# Nanobody replacements against an Anaerovibrio DUF4160 protein

The nanobody covered one face of a helix near the C-terminus of its target, a DUF4160 domain-containing protein from Anaerovibrio, along with a nearby loop and the chain's tail. This surface combined hydrophobic side chains with exposed arginines. Every structure and binding outcome described here was computed, not measured.

Target sequence: MPTVIKLGAYTIFIWTNDHEPVHVHVCKGSPHENATKIMVPADGSPYVEHNKDKIPNKDMKTILRWIAQNKGRIYLMWYRIHQD

Starting nanobody: EVQLVESGGGLVRAGGSLRLSCAASLRSSSSYIEDMGWFRQDPGKEREFVAAIRWSDGKTSYPDSVKGRFTISKDNARNAVYLQMNNLKPEDTAVYYCAVEYRDAYNDDGSLYWGQGTQVTVSS

This is the structural model for those sequences.
């Protein structure tokens, strides 16, 4: 079962096959291939790689702020999933 | 609330070793530890991941910058984690923060808690 983070109607998740740089995917409902991709650098603000799930700008701002405030949790999740 | 008590920081010469300790206190019987780990922070920068241990099976993770030099371990009975830091370098100088991710069994949600930090200074 993939570890996910729920944020209101949105699911933030990481694929087991993803590679660095550290990033997350975001969608409404269950994880899928066309989920929006957000890069999460260790130093600096998160930014949208692509918005294929067409998340509205208002919700995107909320999501980006949450990610910026929760980088620690995201990095723990990334390394938990992509162990050496 | 959750409290993290850190210890073990200090001043050490390059090539030396330090062992950090962190114990988490629980205030709710409905919560369990998902992960514990360590992050570090240079002045003016954001916190950088250093090490983590998954509580259920003891699986560990490290970034390349510390792999082979740092070892994380746990003590389930004490809800404690330890970071053994060997062959320390001046670039390891930072405030080291313990972190714990708790999940609540009833609402299936997680929260990350931080300690106050312990200073590690490595002199050349």
């Amino acid at each position: 079962m993939p570890t996910v983070i729920k944020l209101g109607a949105y699911t933030i998740f990481i694929w087991t096959n993803d590679h660095e740089p550290v990033h997350v995917h975001v969608c409404k409902g269950s994880p899928h291939e066309n989920a929006t991709k957000i890069m999460v650098p260790a130093d600096g603000s998160p930014y949208v790689e692509h918005n294929k799930d067409k998340i509205p700008n208002k919700d995107m701002k909320t999501i980006l702020r949450w990610i910026a405030q929760n980088k620690g949790r995201i990095y723990l999740m990334w390394y938990r999933i992509h162990q050496d | 609330e959750v409290q993290l008590v850190e210890s073990g920081g200090g001043l050490v010469r390059a090539g030396g070793s330090l062992r950090l300790s962190c114990a988490a206190s629980l205030r709710s019987s409905s919560s369990y530890i998902e992960d514990m780990g360590w992050f570090r922070q240079d002045p003016g920068k954001e916190r950088e991941f250093v090490a983590a241990i998954r509580w259920s099976d003891g699986k560990t993770s490290y970034p390349d910058s510390v792999k082979g030099r740092f070892t994380i371990s746990k003590d389930n009975a004490r809800n404690a984690v330890y970071l053994q830091m060997n062959n320390l370098k001046p670039e390891d100088t930072a405030v080291y923060y313990c972190a714990v991710e708790y999940r609540d069994a009833y609402n299936d949600d997680g929260s990350l808690y931080w300690g106050q930090g312990t200073q590690v200074t490595v002199s050349s």

Numbering runs sequentially along each chain, without an antibody scheme. Each candidate was built on and compared with the template, the best design up to that point.

1. E34N changed a CDR1 glutamate that formed a salt bridge with target R80. The mutant was expected to bind less avidly than the template. No reliable pose emerged; the neutral amide may have given up the charge pairing without offering anything in return.

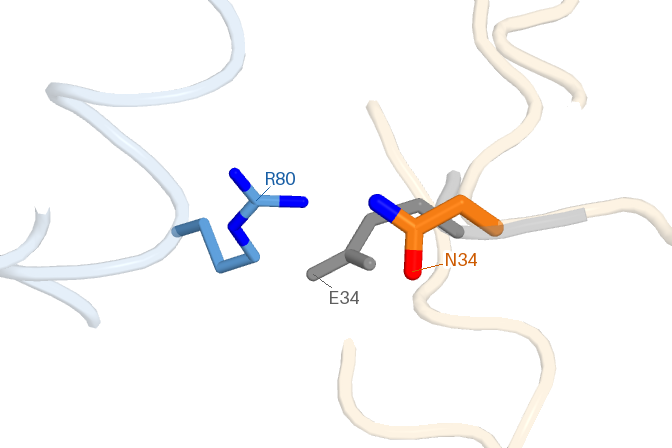
E34N near target R80, with the old side chain gray, the new one orange and target residues blue. In every panel, a dashed line is a polar contact in that particular model; the description keeps to bonds found in a majority of the models.

2. S61N+G110L changed a CDR2 serine that packed against target Y79 and hydrogen-bonded to its backbone, and a CDR3 glycine whose backbone hydrogen-bonded to target R73. The nanobody became a much weaker predicted binder. Its placement was uncertain, and either larger side chain could have crowded a close contact.

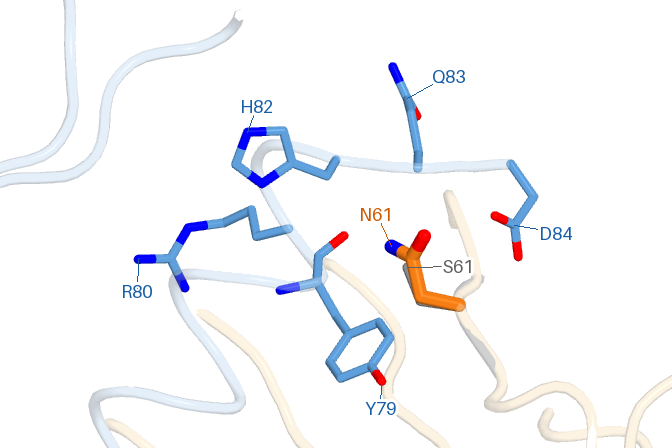
S61N laid onto the template's pose, near target Y79, R80 and Q83.

3. R54A shortened a CDR2 arginine that lay against target R80. Predicted binding was essentially unchanged, and the template was kept. The alanine only grazed target Q83, so the lost packing may have been offset by relief from a neighbouring positive charge.

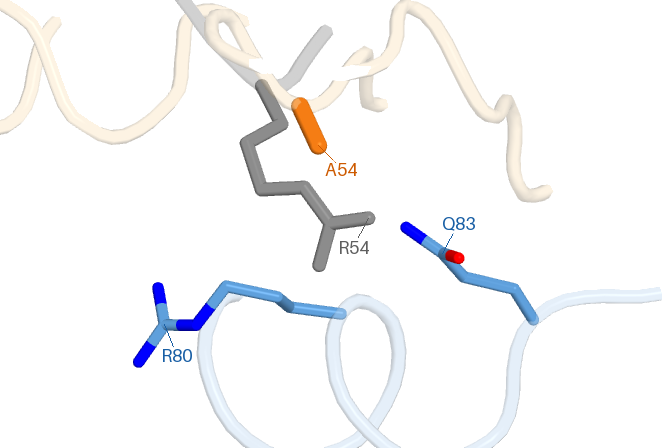
R54A with target R80 and Q83.

4. D35E+Y102L lengthened a CDR1 aspartate that packed and formed a salt bridge with target R80, and replaced a CDR3 tyrosine with no steady target contact. Predicted affinity rose, and this candidate became the template. E35 kept both interactions, while L102 stayed off the target. The longer acid may have reached R80 more comfortably, though neither replacement was tested alone.

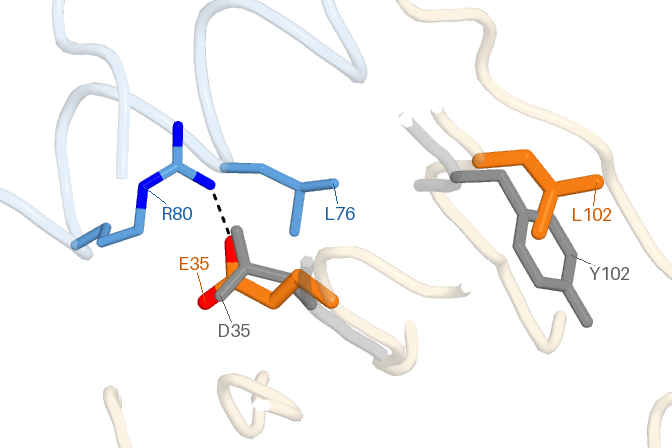
D35E+Y102L, with target L76 and R80.

5. E34L+R54K replaced E34, which now lacked a steady contact, and R54, which only brushed target R80. The variant was predicted to be far less able to bind. It had no dependable pose, and such sparse original contacts did not explain the loss.

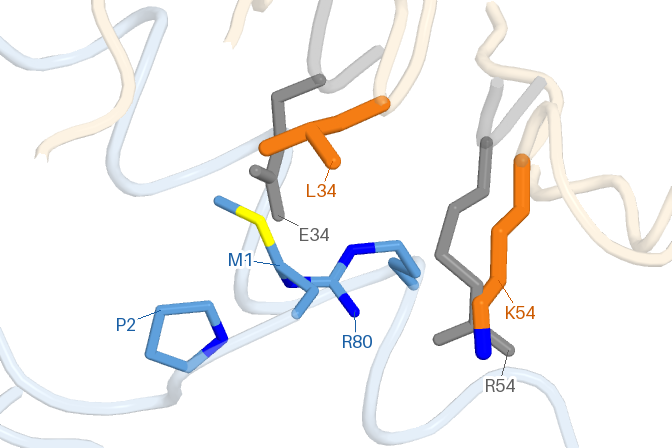
E34L+R54K, with target M1, P2 and R80.

6. R54Y+S61D changed the arginine skimming target R80 and the serine bonded to the backbone of target Y79. The pair hurt modelled binding badly. The complex could not be placed with confidence. Aspartate may have been a poor partner for that backbone, or tyrosine too bulky at position 54.

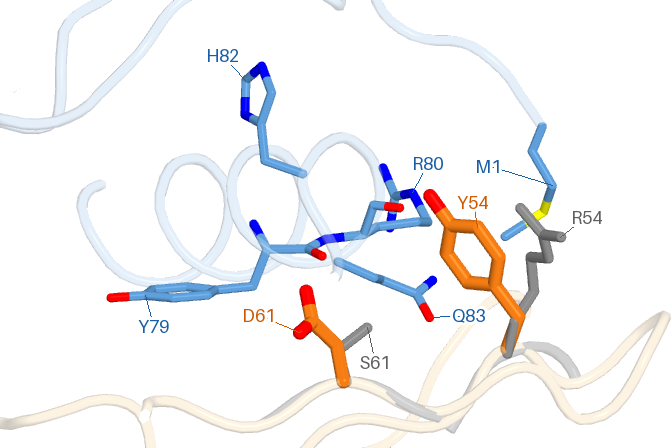
R54Y+S61D laid onto the template's pose, near target Y79, R80 and Q83.

7. E34F+Y106R replaced residues in CDR1 and CDR3 that had no steady target contacts. The mutant was expected to bind more avidly and became the template. F34 packed against target R80, plausibly because an aromatic face suits arginine's flat, charged end. R106 made no steady contact, although an indirect contribution remained possible. The gain came even though binder S61 lost its hydrogen bond, E101 lost its salt bridge to target R80, and R103 now lay near that like charge.

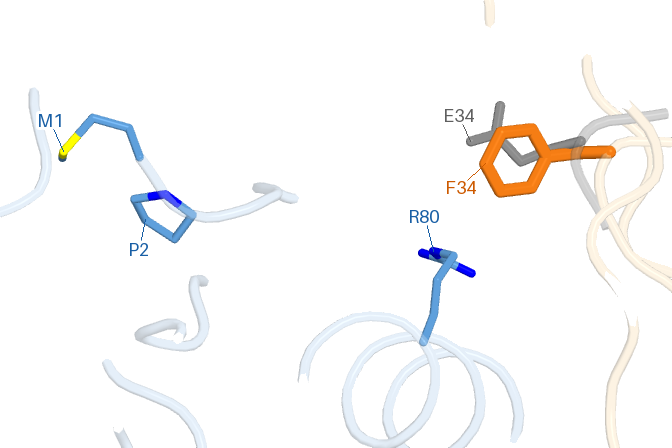
E34F with target M1, P2 and R80.

8. T60V+G110A changed a CDR2 threonine at the fringe of target Q83 and the glycine bonded to target R73. The nanobody became a far weaker binder in the prediction. No convincing pose was found. Even a methyl group may have disturbed the backbone at 110, though T60V could also have been responsible.

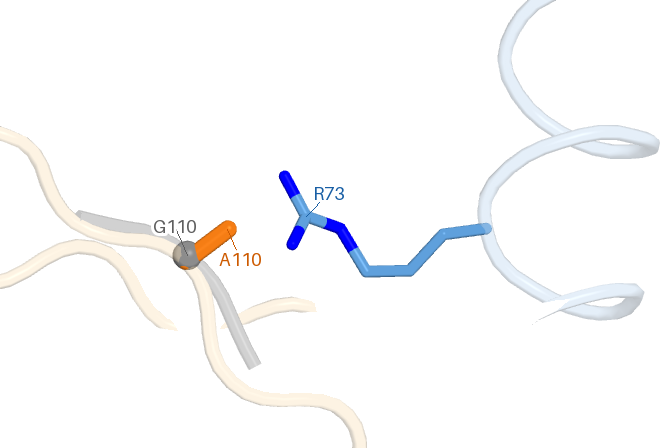
G110A laid onto the template's pose, beside target R73.

9. F34W+G110S enlarged the ring resting on target R80 and gave a side chain to the glycine bonded to target R73. Predicted binding suffered heavily. The pose was unresolved, as with the earlier candidates lacking G110, suggesting a need for glycine's size or flexibility. The tryptophan's own effect could not be separated.

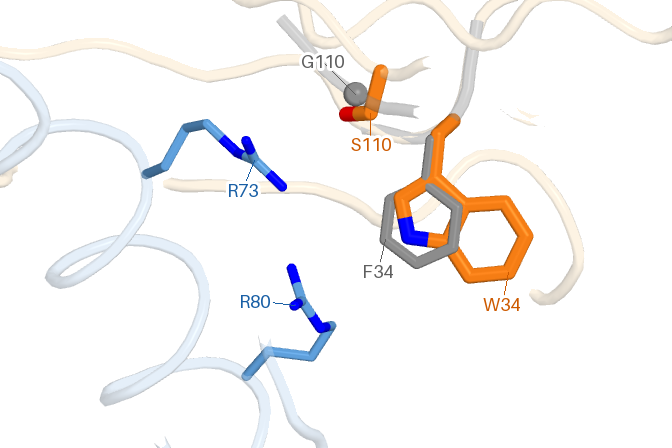
F34W+G110S laid onto the template's pose, with target R73 and R80.

10. E35R+S61R replaced the glutamate paired with target R80 and the serine now lying against target Y79 and Q83. Computed affinity fell sharply. There was no trustworthy pose. Reversing the charge at 35 probably turned attraction into repulsion, and arginine may not have fitted at 61.

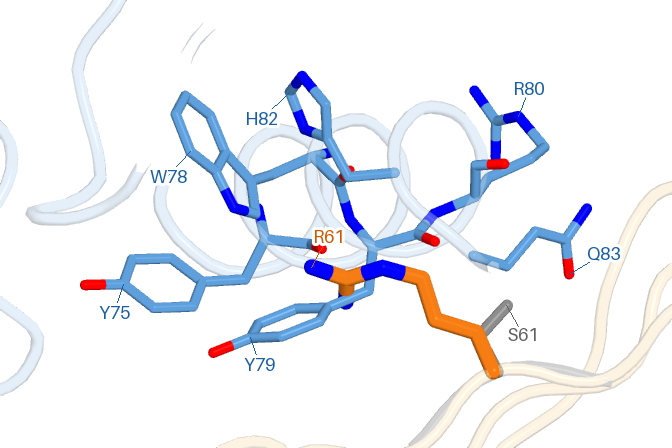
S61R laid onto the template's pose, near target Y75, Y79 and Q83.

11. F34L+E101R removed the ring on target R80 and reversed the charge of a CDR3 glutamate that formed a salt bridge with target R73. The variant was judged much less able to bind in the model. Its position was uncertain, plausibly because R101 would face another arginine and leucine offered no aromatic surface.

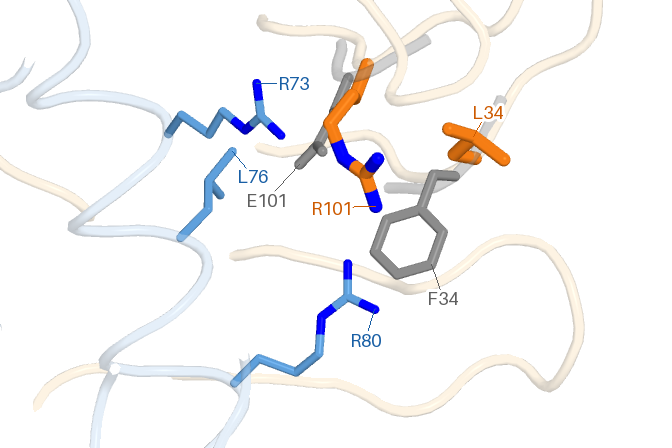
F34L+E101R, with target R73, L76 and R80.

12. E35Y+K59R changed the acid paired with target R80 and a CDR2 lysine that packed against target Q83. The combination greatly hurt predicted binding. No firm pose resulted. Tyrosine could not supply the salt bridge, a likelier cause than the charge-preserving change at 59.

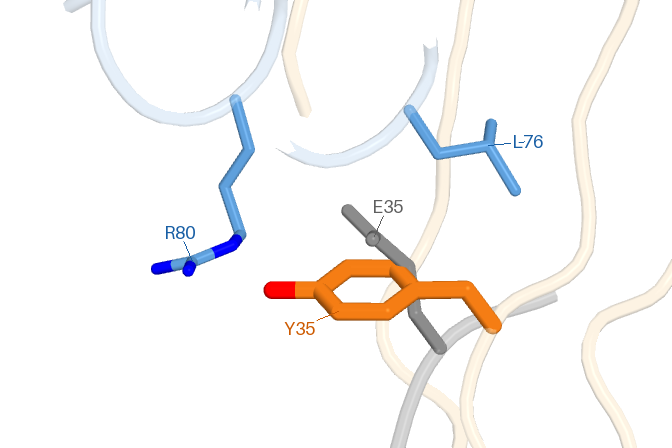
E35Y with target L76 and R80.

13. R103Y+S111D replaced a CDR3 arginine near the like charges of target R73 and R80, and a serine that grazed target R73. The mutant was expected to bind far less avidly. It lacked a reliable pose, although both changes looked electrostatically helpful. The contacts offered no explanation; the loop's shape may have depended on these residues.

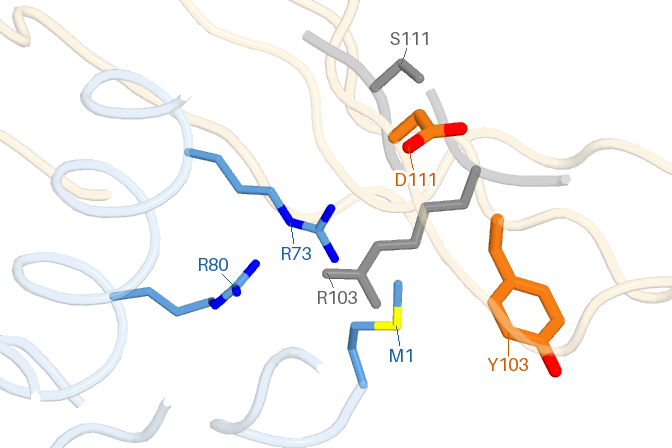
R103Y+S111D, with target M1, R73 and R80.

14. S61A+S111G trimmed two serines, the first against target Y79 and Q83, the second at the edge of target R73. The nanobody became a much weaker modelled binder. A61 still packed against Y79 but no longer Q83, G111 still skimmed R73, and binder F39 lost its packing on target Y75. These modest changes hardly accounted for the drop, though the extra glycine may have loosened CDR3.

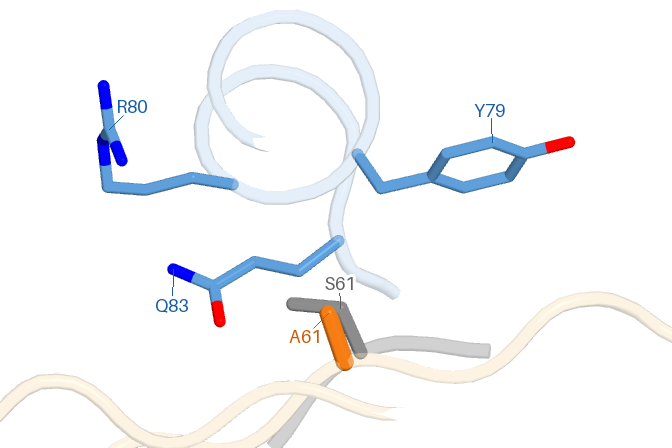
S61A with target Y79, R80 and Q83.

15. L112V shortened a CDR3 leucine that packed against target G72, R73 and L76. This alone was very damaging to predicted binding. No confident placement remained, suggesting that the shorter, beta-branched valine could not fill the same space against the helix.

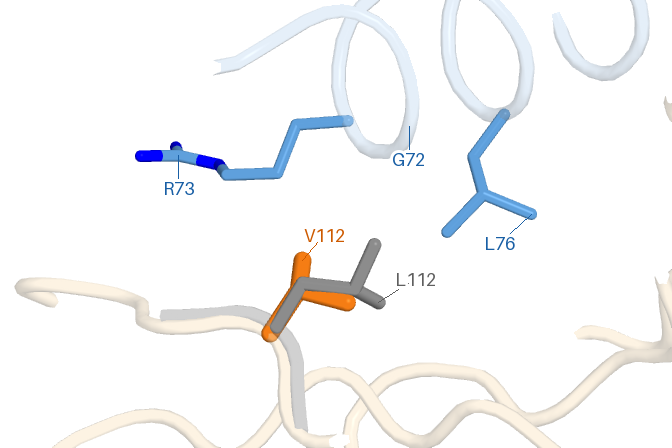
L112V laid onto the template's pose, with target G72, R73 and L76.

16. R103N+L112W neutralised the arginine near target R73 and R80 and enlarged the leucine on target G72, R73 and L76. Predicted affinity fell steeply. The pose was again uncertain. Tryptophan may have overfilled a site suited to leucine, though losing R103 could also have mattered.

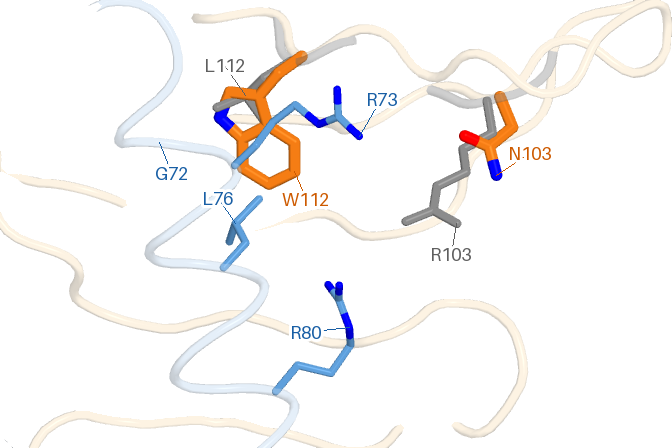
R103N+L112W laid onto the template's pose, with target G72, R73, L76 and R80.

17. F34L+S61R changed the phenylalanine on target R80 and the serine against target Y79 and Q83. The variant was predicted to be far less able to bind. It had no dependable pose. Lost aromatic packing and crowding at 61 were both plausible, and neither replacement had been tried alone.

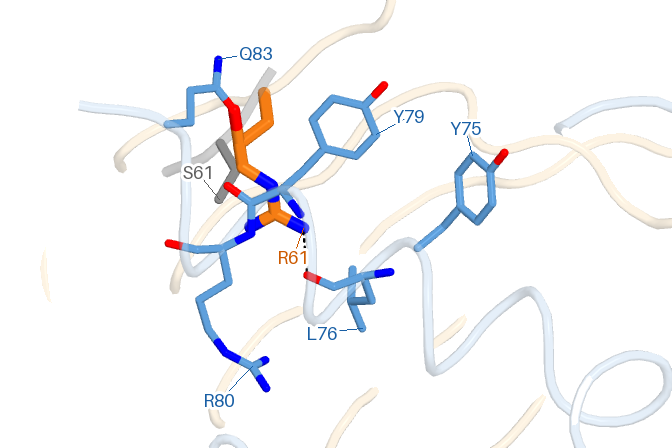
S61R with target Y75, L76, Y79, R80 and Q83.

18. R54G removed the side chain of the CDR2 arginine, which now sat close to the like charge of target R80. It helped predicted binding, and the candidate became the template. G54 had no steady target contact, while binder E35 gained packing against target L76. Reduced repulsion and more room for E35 were likely reasons. R54A had been neutral in the starting design, so the benefit may have depended on the intervening replacements or on glycine itself.

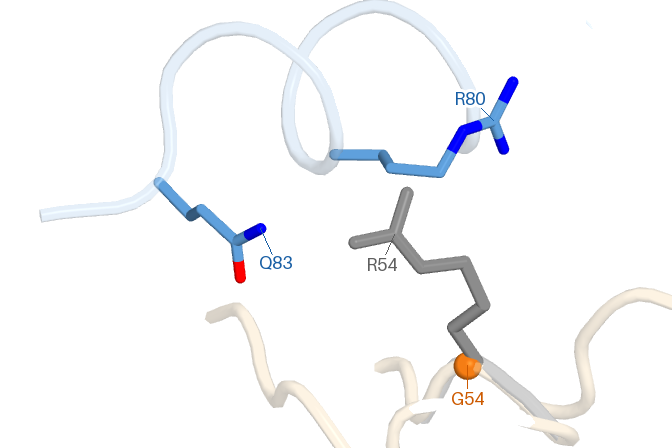
R54G with target R80 and Q83.

The best design overall carried E34F+D35E+R54G+Y102L+Y106R. Its predicted binding was far better than that of the starting nanobody, and its interface was modelled with confidence.

Final nanobody: EVQLVESGGGLVRAGGSLRLSCAASLRSSSSYIFEMGWFRQDPGKEREFVAAIGWSDGKTSYPDSVKGRFTISKDNARNAVYLQMNNLKPEDTAVYYCAVELRDARNDDGSLYWGQGTQVTVSS

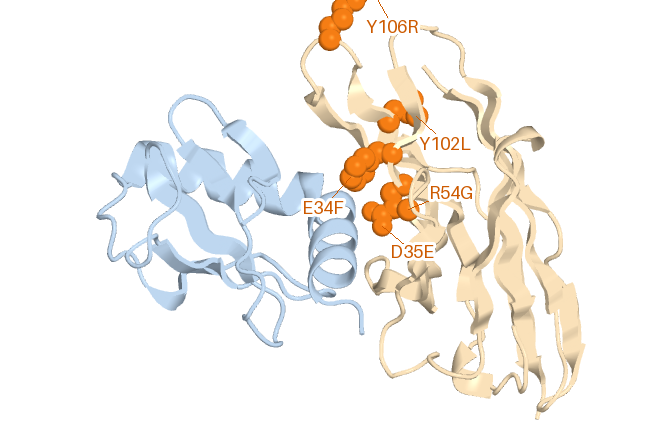
The final complex, with the target pale blue, the binder pale orange and side chains differing from the start as orange spheres.

For this target, the predictions favored hydrophobic cover along the helix and acidic partners for its basic residues. Binder F39, F49, L112 and W114 together covered target G72, Y75, L76 and Y79, with leucine clearly preferred to valine at 112. Target R80 was best met by phenylalanine at binder position 34, glutamate at 35 and glycine at nearby 54. Target R73 paired with binder E101 and the backbone of G110. At the margins, binder E46 bonded to the target's D43–G44 loop and paired with target K71, while binder K67 paired with target D84. Those framework contacts were never varied.

The predictions argued against losing the acids at 35 and 101, adding a side chain at 110, or replacing the small serine at 61, although that evidence came from paired replacements. Nor did they favor removing every like charge: both candidates that replaced binder R103 fared much worse, despite its closeness to the target's arginines.